# Mutating a nanobody against bacterial shikimate kinase

The target is bacterial shikimate kinase: MRIYLIGFMCSGKSTVGSLLSRSLNIPFYDVDEEVQKREGLSIPQIFEKKGEAYFRKLEFEVLKDLSEKENVVISTGGGLGANEEALNFMKSRGTTVFIDIPFEVFLERCKDSKERPLLKRPLDEIKNLFEERRKIYSKADIKVKGEKPPEEVVKEILLSLEGNALGG

The starting nanobody, numbered sequentially rather than by an antibody scheme: EVQLLESGGGEVQPGGSLRLSCAASGFKIEKYSVSWYRQAPGKQREWVSHITYDGKTRYAESVKGRFTISRDNAKNTLYLQMSSLRAEDTAVYYCARDAGLFYFLLDVWGQGTLVTVKP

This is the structural model for those sequences.
């Protein structure tokens, strides 16, 4: 059983992923954390020293390596889940879950992030990116409302997984 | 030293065209996503356009269909082709390097080039 959590940053992927992992008794991995372990660098350092193109290639390689595990919950960064090639790969290997949130909830949750200085950019740029990425995330197998408490989001995911298994 | 330098600004009549350039030094423009922004006097800076490291483009609604972002990797230069210019396009135009990963981190800016659309 492979479960991929995708969605915009601040959608609660890591919290939901950790809870889902405990409920299913299978390990949880975050692609961005595994990238940092592999490189021995923080992600800002990778960008500065090696660039965005290098990071995006490594990100997908880490995703592929984690996908060799038979039983796993994997959370992805906001960019990886909006890459159509990566999303198609994840859909071929397991179940993709889009943790969807309204734009206003995204802004509220992200405003205090010092390592992701969202507020330094024009709002229309942020909204444009949000809506573009949402179109791709919506191609996931399962869509859940991430504005709910994390325990309720996990219950919705579990019900959807059971419904797919029974329906299919 | 990582730098961005804009050029190509000037005065133009309504309906006219200009091409802005943004020369990058100290890094390869093809390895990053890059953007154009503009700021009119007394107004907040606004986003104009964005091109990803792999060539995907996005435009603000106010410029879609009139402006084209592009880059030349051999010249290490970003471009903004502006057509059908209007008075409301009058602004200082800036290019910026986007770190991408931090979602909206802009770590290098140019000094700007002035575009004036005459009444």
């Amino acid at each position: 059983m492979r479960i991929y959590l995708i969605g915009f940053m601040c959608s609660g992927k890591s919290t939901v992923g950790s809870l889902l992992s405990r409920s299913l008794n299978i390990p949880f991995y975050d692609v961005d954390e595994e990238v940092q372990k592999r490189e021995g660098l923080s992600i800002p350092q990778i960008f500065e020293k090696k660039g965005e193109a290098y990071f995006r290639k490594l990100e997908f390689e880490v995703l592929k390596d984690l996908s060799e595990k038979e039983n796993v919950v994997i959370s992805t960064g906001g960019g990886l889940g909006a890459n159509e090639e990566a999303l198609n790969f994840m859909k071929s290997r397991g179940t993709t879950v889009f943790i969807d949130i309204p734009f206003e909830v995204f802004l509220e949750r992200c405003k205090d992030s010092k390592e992701r200085p969202l507020l330094k950019r024009p709002l229309d740029e942020i909204k444009n990116l949000f809506e573009e990425r949402r179109k791709i995330y919506s191609k996931a197998d399962i869509k859940v409302k991430g504005e709910k408490p994390p325990e309720e989001v996990v219950k919705e995911i579990l019900l959807s997984l059971e419904g797919n298994a029974l329906g299919g | 030293e990582v730098q961005l330098l804009e050029s190509g600004g000037g005065e133009v009549q309504p309906g006219g065209s200009l091409r802005l350039s943004c020369a990058a030094s100290g890094f390869k423009i093809e390895k990053y996503s890059v953007s154009w922004y503009r700021q009119a006097p007394g107004k907040q800076r606004e986003w104009v356009s964005h091109i990803t490291y792999d060539g995907k483009t996005r435009y603000a609604e106010s410029v879609k269909g009139r402006f084209t972002i592009s880059r030349d990797n051999a010249k290490n230069t970003l471009y903004l082709q502006m057509s059908s210019l209007r008075a409301e396009d009058t602004a200082v135009y800036y290019c910026a390097r986007d770190a991408g990963l931090f979602y909206f981190l802009l770590d290098v800016w140019g000094q700007g080039t002035l575009v004036t659309v005459k009444p």

All structures and binding effects described here are computed predictions, and none has been measured.

## 1. S33H+F102L+Y103A+L106W

S33H+F102L+Y103A+L106W comes out far behind the starting design in the prediction. Originally, binder S33 hydrogen-bonds to target E52, while F102 grazes target M9, Y103 rests against M9 and R116, and L106 lies on R121. The variant cannot be placed reliably, so the damage cannot be traced to one mutation. The starting design remains the template, the best design so far, on which each variant is built.

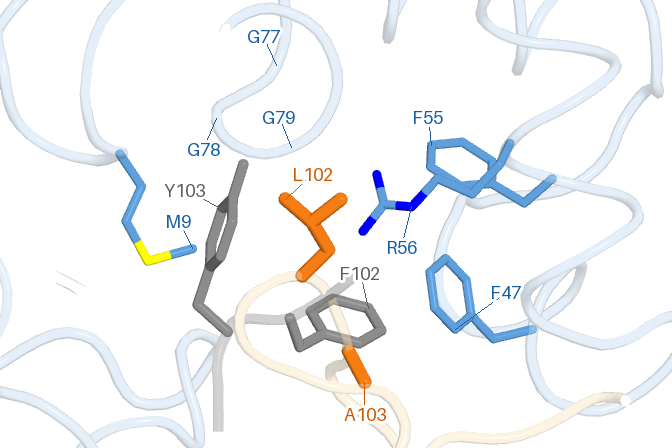
F102L and Y103A near target M9, F47, F55 and R56, with old side chains gray, new ones orange and target residues blue. In every panel, a dashed line is a polar contact in that particular model; the discussion ignores those that don't recur across predictions.

## 2. S33D+Y53A+D98E+F104A

With S33D+Y53A+D98E+F104A, the modelled interaction gets much weaker, and no dependable binding mode emerges. The alanines remove two binder rings, Y53 from target E52, A53 and R56, and F104 from target M9, L118, R121 and L129. D98E lengthens a side chain salt-bridged to target R121, and S33D would put an acid beside target E52. Any of these could contribute.

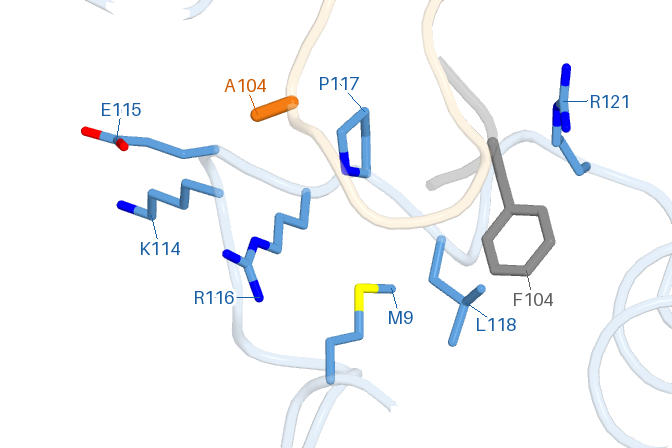
F104A, with the variant superimposed on the template's pose, among target M9, R116, L118 and R121.

## 3. R58H+L101I+F102I+Y103R

R58H+L101I+F102I+Y103R underperforms badly in silico. Binder H58 still touches target E132 but lacks arginine's salt bridge to it and hydrogen bond to N128. In CDR3, I102 takes over target F47 from position 101, R103 only brushes target M9, and F104 loses its backbone hydrogen bond to target R121. These scattered losses probably add up.

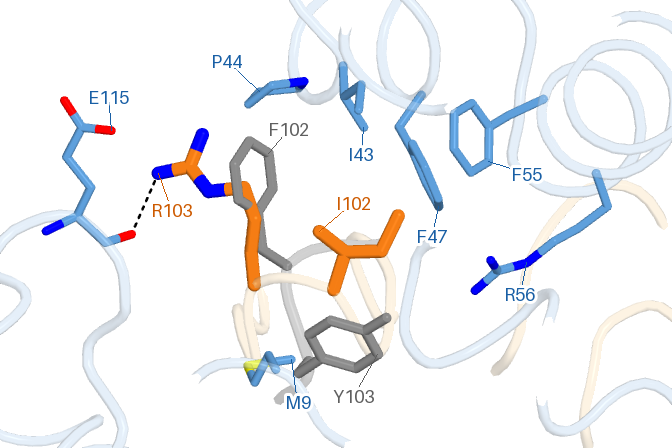
Y103R and F102I beside target M9, F47, R56 and E115.

## 4. Y53R+Y103F+L105G

The prediction puts Y53R+Y103F+L105G far behind, without a trustworthy pose. Binder Y53 lies against target E52, A53 and R56, where an arginine might be repelled by R56. Y103F removes a hydroxyl, and L105G trades a marginal contact with target R121 for a potentially floppier loop. Their effects cannot be separated.

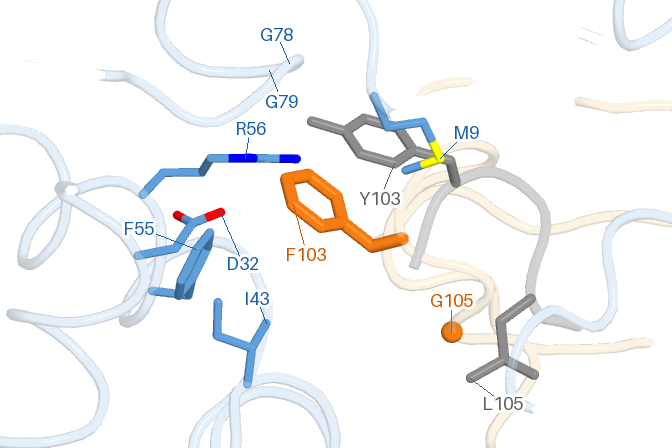
Y103F and L105G with target M9, D32, I43, F55 and R56.

## 5. K31H+A99S+L105E

K31H+A99S+L105E comes out ahead in the prediction and becomes the template. Binder H31 keeps the main-chain hydrogen bonds to target E52 and A53, S99 skims target F47 as alanine did, and E105 lightly touches target P117 and R121. The unchanged binder F102 settles onto target M9. An acid may suit this basic stretch of the target, but such small contact changes do not clearly explain the gain.

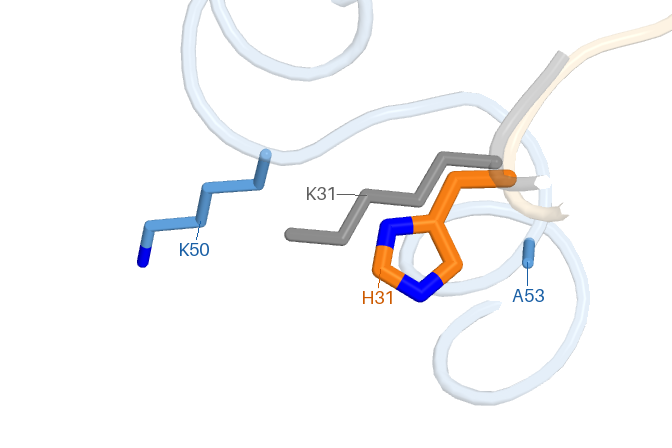
K31H next to target K50 and A53.

## 6. F104I

F104I makes the modelled interaction stronger and is carried forward. In the current template, binder F104 only grazes target P117 and R121, far less contact than it had at the start. Isoleucine sits against target P44 and F47 and makes a backbone hydrogen bond to R121. The smaller, branched side chain apparently fits this nonpolar patch while letting the main chain reach its partner.

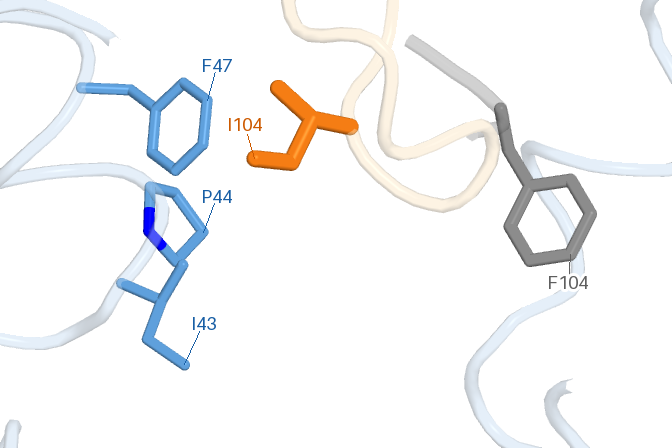
F104I against target I43, P44 and F47, with the previous binder superimposed on the new pose.

## 7. E30V+Y53M+Y103M

E30V+Y53M+Y103M falls far short of the template in silico and has no reliable placement. Binder E30 has no steady partner, whereas Y53 covers target E52, A53 and R56, and Y103 meets target M9. Exchanging two flat rings for flexible methionines is the likelier cause, though neither change is isolated.

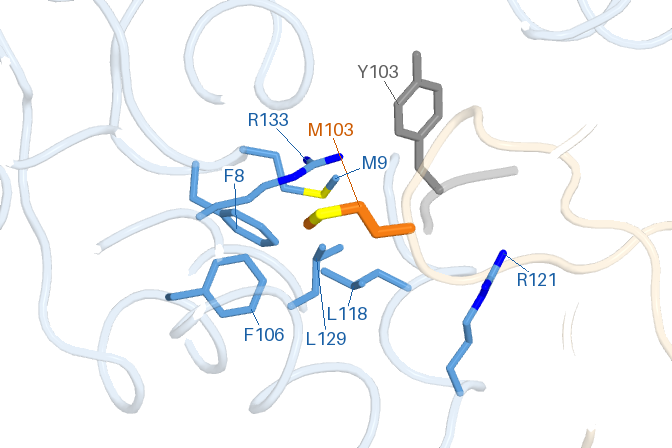
Y103M, with the variant overlaid on the template's pose, near target F8, M9, L118 and L129.

## 8. S33R+R58M+S99V

For S33R+R58M+S99V, the modelled interaction is much weaker and the pose is uncertain. Methionine cannot reproduce the hydrogen bond from binder R58 to target N128, and valine adds bulk where S99 meets target F47. Arginine at 33 would complement target E52 in charge, but may be too long for a site where serine already bonds to it.

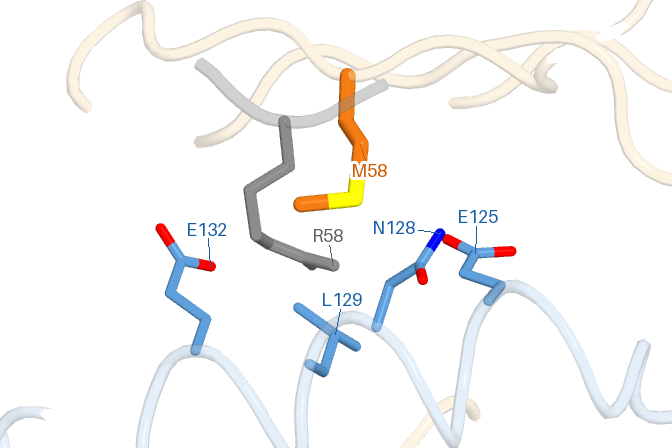
R58M facing target E125, N128, L129 and E132.

## 9. H31Y+Y32Q+L101W+F102W

H31Y+Y32Q+L101W+F102W underperforms in silico. Both tryptophans find more hydrophobic surface, W101 on target I43, P44, F47 and F55, and W102 in a target pocket including F8, M9, L118 and L129. However, the main-chain hydrogen bonds from binder 31 to target E52 and A53 and from 102 to target L118 disappear, as does the bond from Y32 to the target F47 backbone. Extra burial seemingly does not repay those losses.

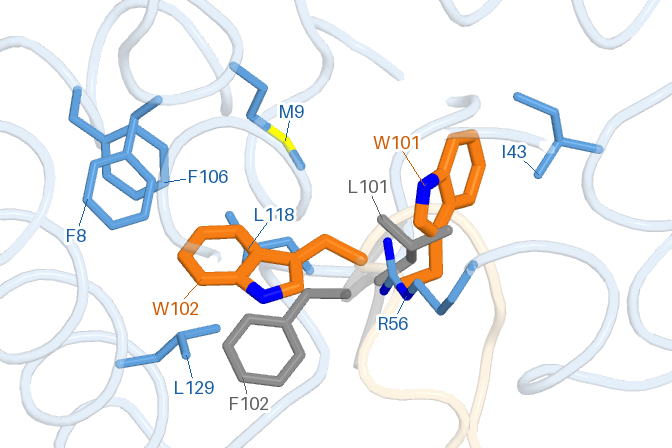
F102W and L101W among target F8, M9, I43, L118 and L129.

## 10. Y32I

Y32I alone leaves the design far behind in the prediction. The binder's tyrosine lies over target G51 and hydrogen-bonds to the backbone of target F47, while isoleucine manages only a glancing contact with target E52. Glycine leaves a flat, exposed backbone surface, which plausibly suits a ring tipped with a hydroxyl.

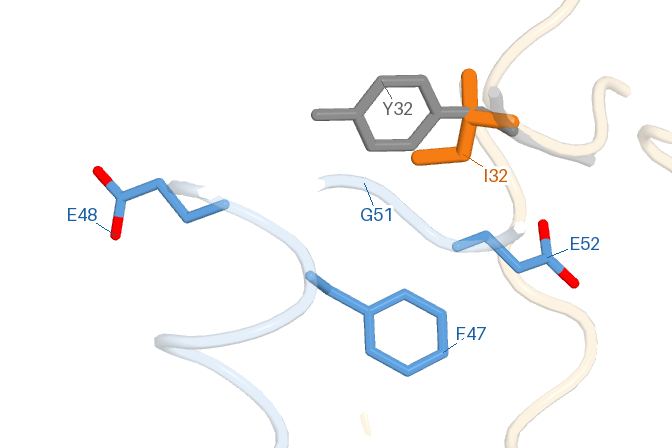
Y32I beside target F47, E48, G51 and E52.

## 11. F102P+Y103L+I104L

The modelled interaction weakens with F102P+Y103L+I104L, and the binder shifts. P102 lacks the main-chain bond to target L118, L103 takes over target I126 and L129, and L104 leaves target P44 and F47 for L118. Binder G100 also loses its backbone bond to target R133, while D98 exchanges one acidic target neighbour, E125, for another, E52. The cost may lie in this overall rearrangement.

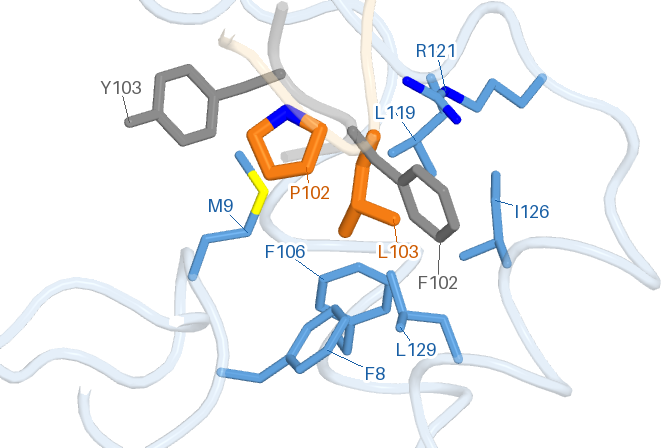
Y103L and F102P near target F8, R121, I126 and L129, with the template overlaid on the new pose.

## 12. D98Y+S99N+L101Y

D98Y+S99N+L101Y underperforms by a wide margin in silico, yielding no credible pose. D98Y removes the binder's salt bridge to target R121, though also a like-charge approach to E125. Binder S99 and L101 both lean on target F47, so enlarging all three residues might crowd the loop. No individual mutation can be blamed.

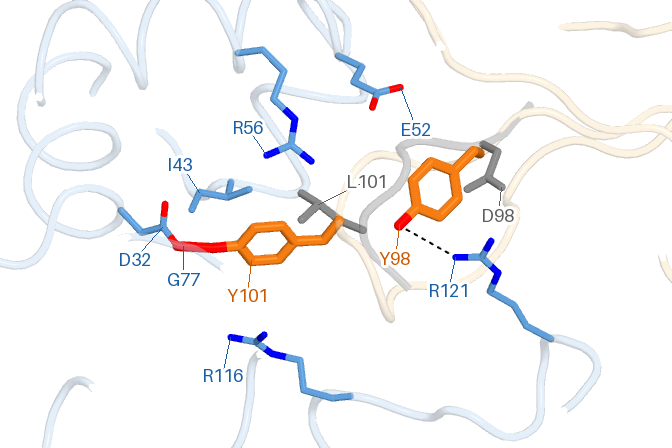
L101Y and D98Y with target D32, I43, E52 and R121.

## 13. Y32S+S99V+G100F+F102S

In the prediction, Y32S+S99V+G100F+F102S trails far behind. Binder S32 loses tyrosine's hold on target F47 and G51, S102 abandons target L118, I126 and L129, and F100 reaches L129 but lacks the backbone bond to target R133. New salt bridges, from binder R58 to target E132 and binder D107 to target R121, evidently do not compensate. The loss at 32 echoes Y32I.

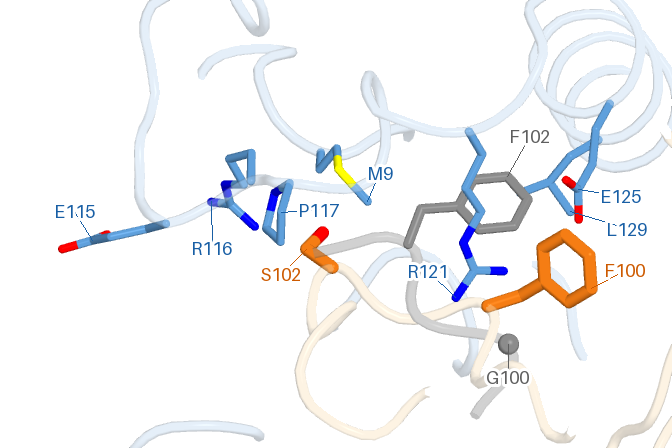
F102S and G100F near target M9, R116, R121 and L129.

## 14. S33Q+Y53F+F102V+E105R

S33Q+Y53F+F102V+E105R greatly weakens the modelled interaction. Binder F53 preserves tyrosine's contacts, which points suspicion elsewhere. Q33 loses the hydrogen bonds to target E52, V102 withdraws from target L118, I126 and L129, and the charge reversal at 105 breaks the template's salt bridge to target K120. Binder I104 also slips off target P44.

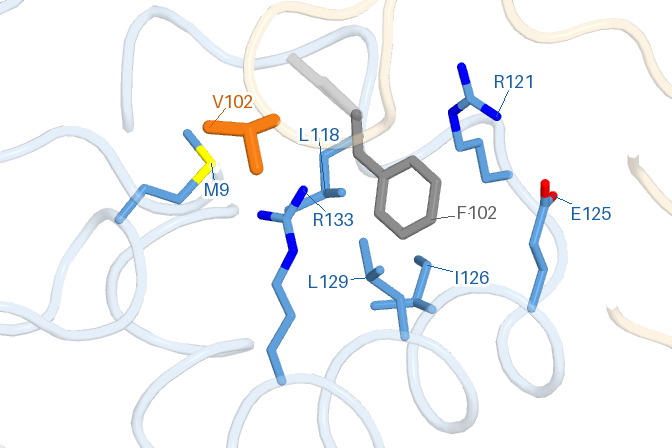
F102V with target M9, L118, I126 and L129.

## 15. Y32A

Y32A comes out behind in the prediction. Like isoleucine, alanine merely brushes target E52 and gives up both the G51 contact and the bond to the F47 backbone, again suggesting that the binder depends on this tyrosine. The contacts do not explain why alanine costs less than isoleucine.

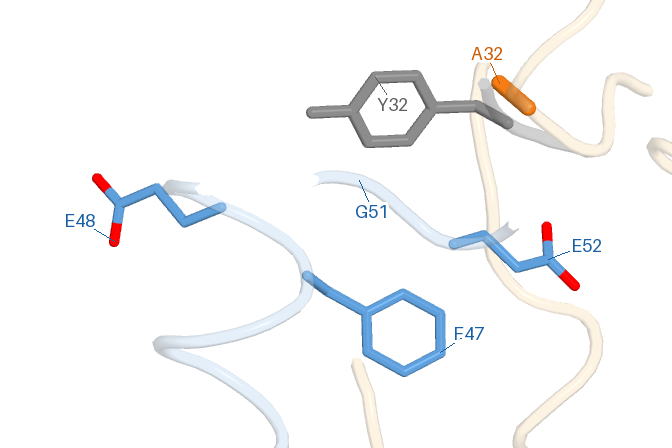
Y32A beside target F47, E48, G51 and E52.

## 16. R58F

R58F underperforms the template in silico. The binder's arginine runs along target N128, L129 and E132 and hydrogen-bonds to N128. Phenylalanine retains only the E132 contact, although binder W47 gains one with target D124. This largely polar, acidic helix face seems to prefer a long, positive hydrogen-bond donor.

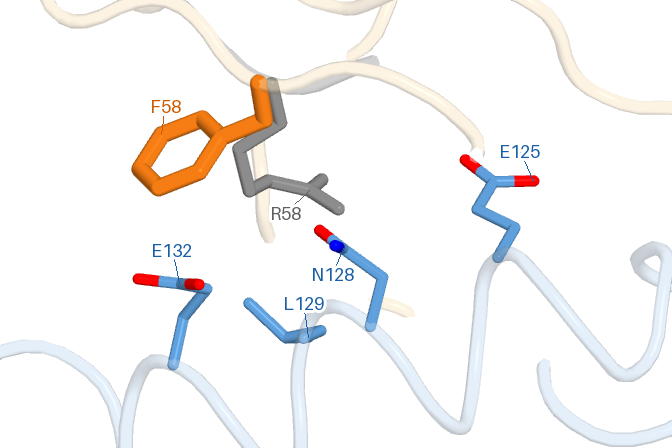
R58F opposite target E125, N128, L129 and E132.

## 17. S33D+L101M+F102H

With S33D+L101M+F102H, the modelled interaction becomes far weaker and the pose moves. Binder D33 sets a negative charge near target E52, where serine made hydrogen bonds. M101 leaves target F47 for F106, L129 and F130, and H102 bonds to target R133 and Y137. In CDR1, H31 finds new partners but loses its main-chain bond to target A53, and Y32 comes off target G51. Repulsion at 33 is a plausible contributor, though it is not tested alone.

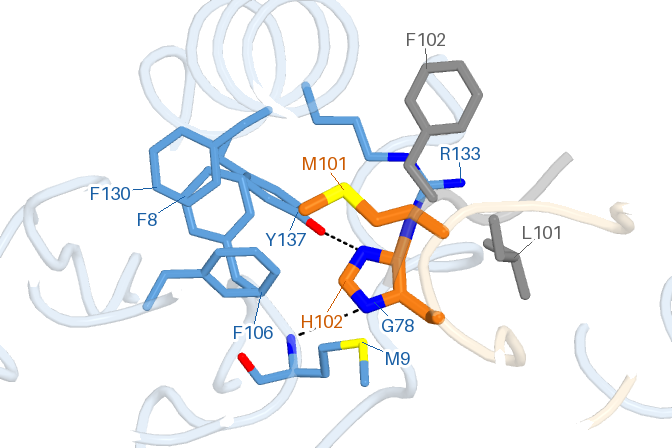
F102H and L101M among target M9, F130, R133 and Y137, with the template superimposed on the new pose.

## 18. H31N+G100A+L101Y+F102P

H31N+G100A+L101Y+F102P outperforms the template in silico, and all four mutations are kept. Binder Y101 extends from target F47 to I43 and F55 and hydrogen-bonds to target D32. A100 adds contact with target L129 while retaining the backbone bond to R133, and N31 keeps the main-chain bonds to target E52 and A53. P102 meets target M9, which binder Y103 releases, and preserves the main-chain bond to target L118.

The gain may come from adding contact while sparing existing hydrogen bonds, unlike variant 9. L101Y and F102P each appeared earlier in a losing variant, so a poor combination does not rule out its members.

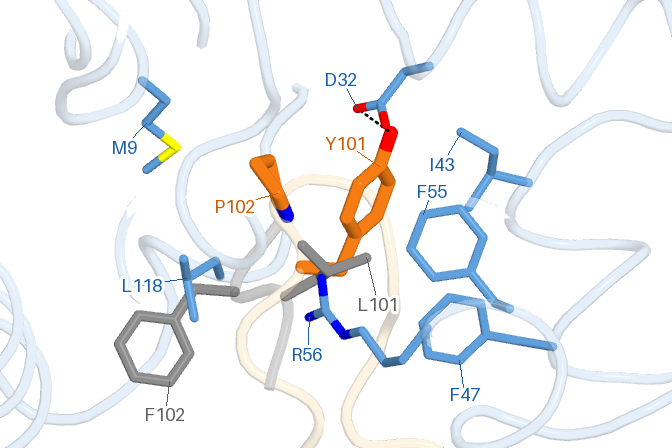
F102P and L101Y with target M9, D32, I43, F47, F55 and L118.

## The resulting design and what the target favors

Variant 18 is the best overall, far ahead of the start in the prediction and with a confidently modelled interface. It carries K31N+A99S+G100A+L101Y+F102P+F104I+L105E.

Its sequence is: EVQLLESGGGEVQPGGSLRLSCAASGFKIENYSVSWYRQAPGKQREWVSHITYDGKTRYAESVKGRFTISRDNAKNTLYLQMSSLRAEDTAVYYCARDSAYPYIELDVWGQGTLVTVKP

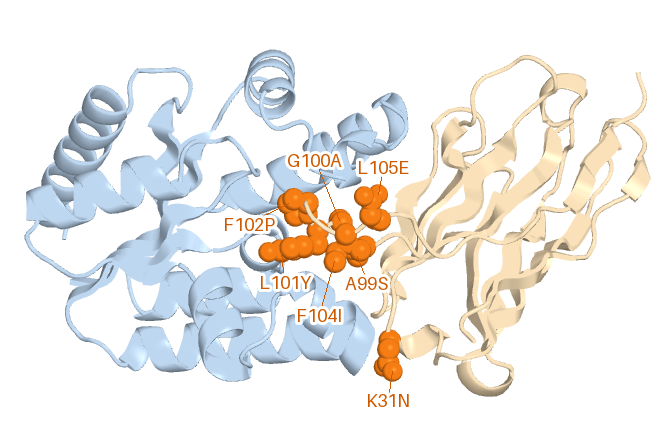
The whole final complex, with the target pale blue, the binder pale orange and side chains that differ from the start as orange spheres.

The predictions favor a binder whose CDR1 holds the target between F47 and A53. Tyrosine at binder 32 has the clearest support, since both single replacements lose ground. Position 31 bonds through its backbone and accepts lysine, histidine or asparagine. Serine at 33 and a ring at 53 appear to suit the surface around target E52, though both were changed only in combinations. On the target's acidic helix, arginine at binder 58 is preferred to phenylalanine, and the untested framework residues Y37 and W47 add contact around target E125.

In CDR3, the predictions favor isoleucine over phenylalanine at 104, against target P44 and F47. Less directly, they support small residues at 99 and 100, a tyrosine at 101 reaching target D32, a residue at 102 that keeps the backbone paired with target L118, and Y103 against target R116. Acids at binder 98 and 105 pair with target R121 and K120, respectively. The changes to avoid are stripping the ring from binder 32, placing an acid beside target E52, reversing the charge facing target K120, and adding hydrophobic bulk at the expense of backbone hydrogen bonds.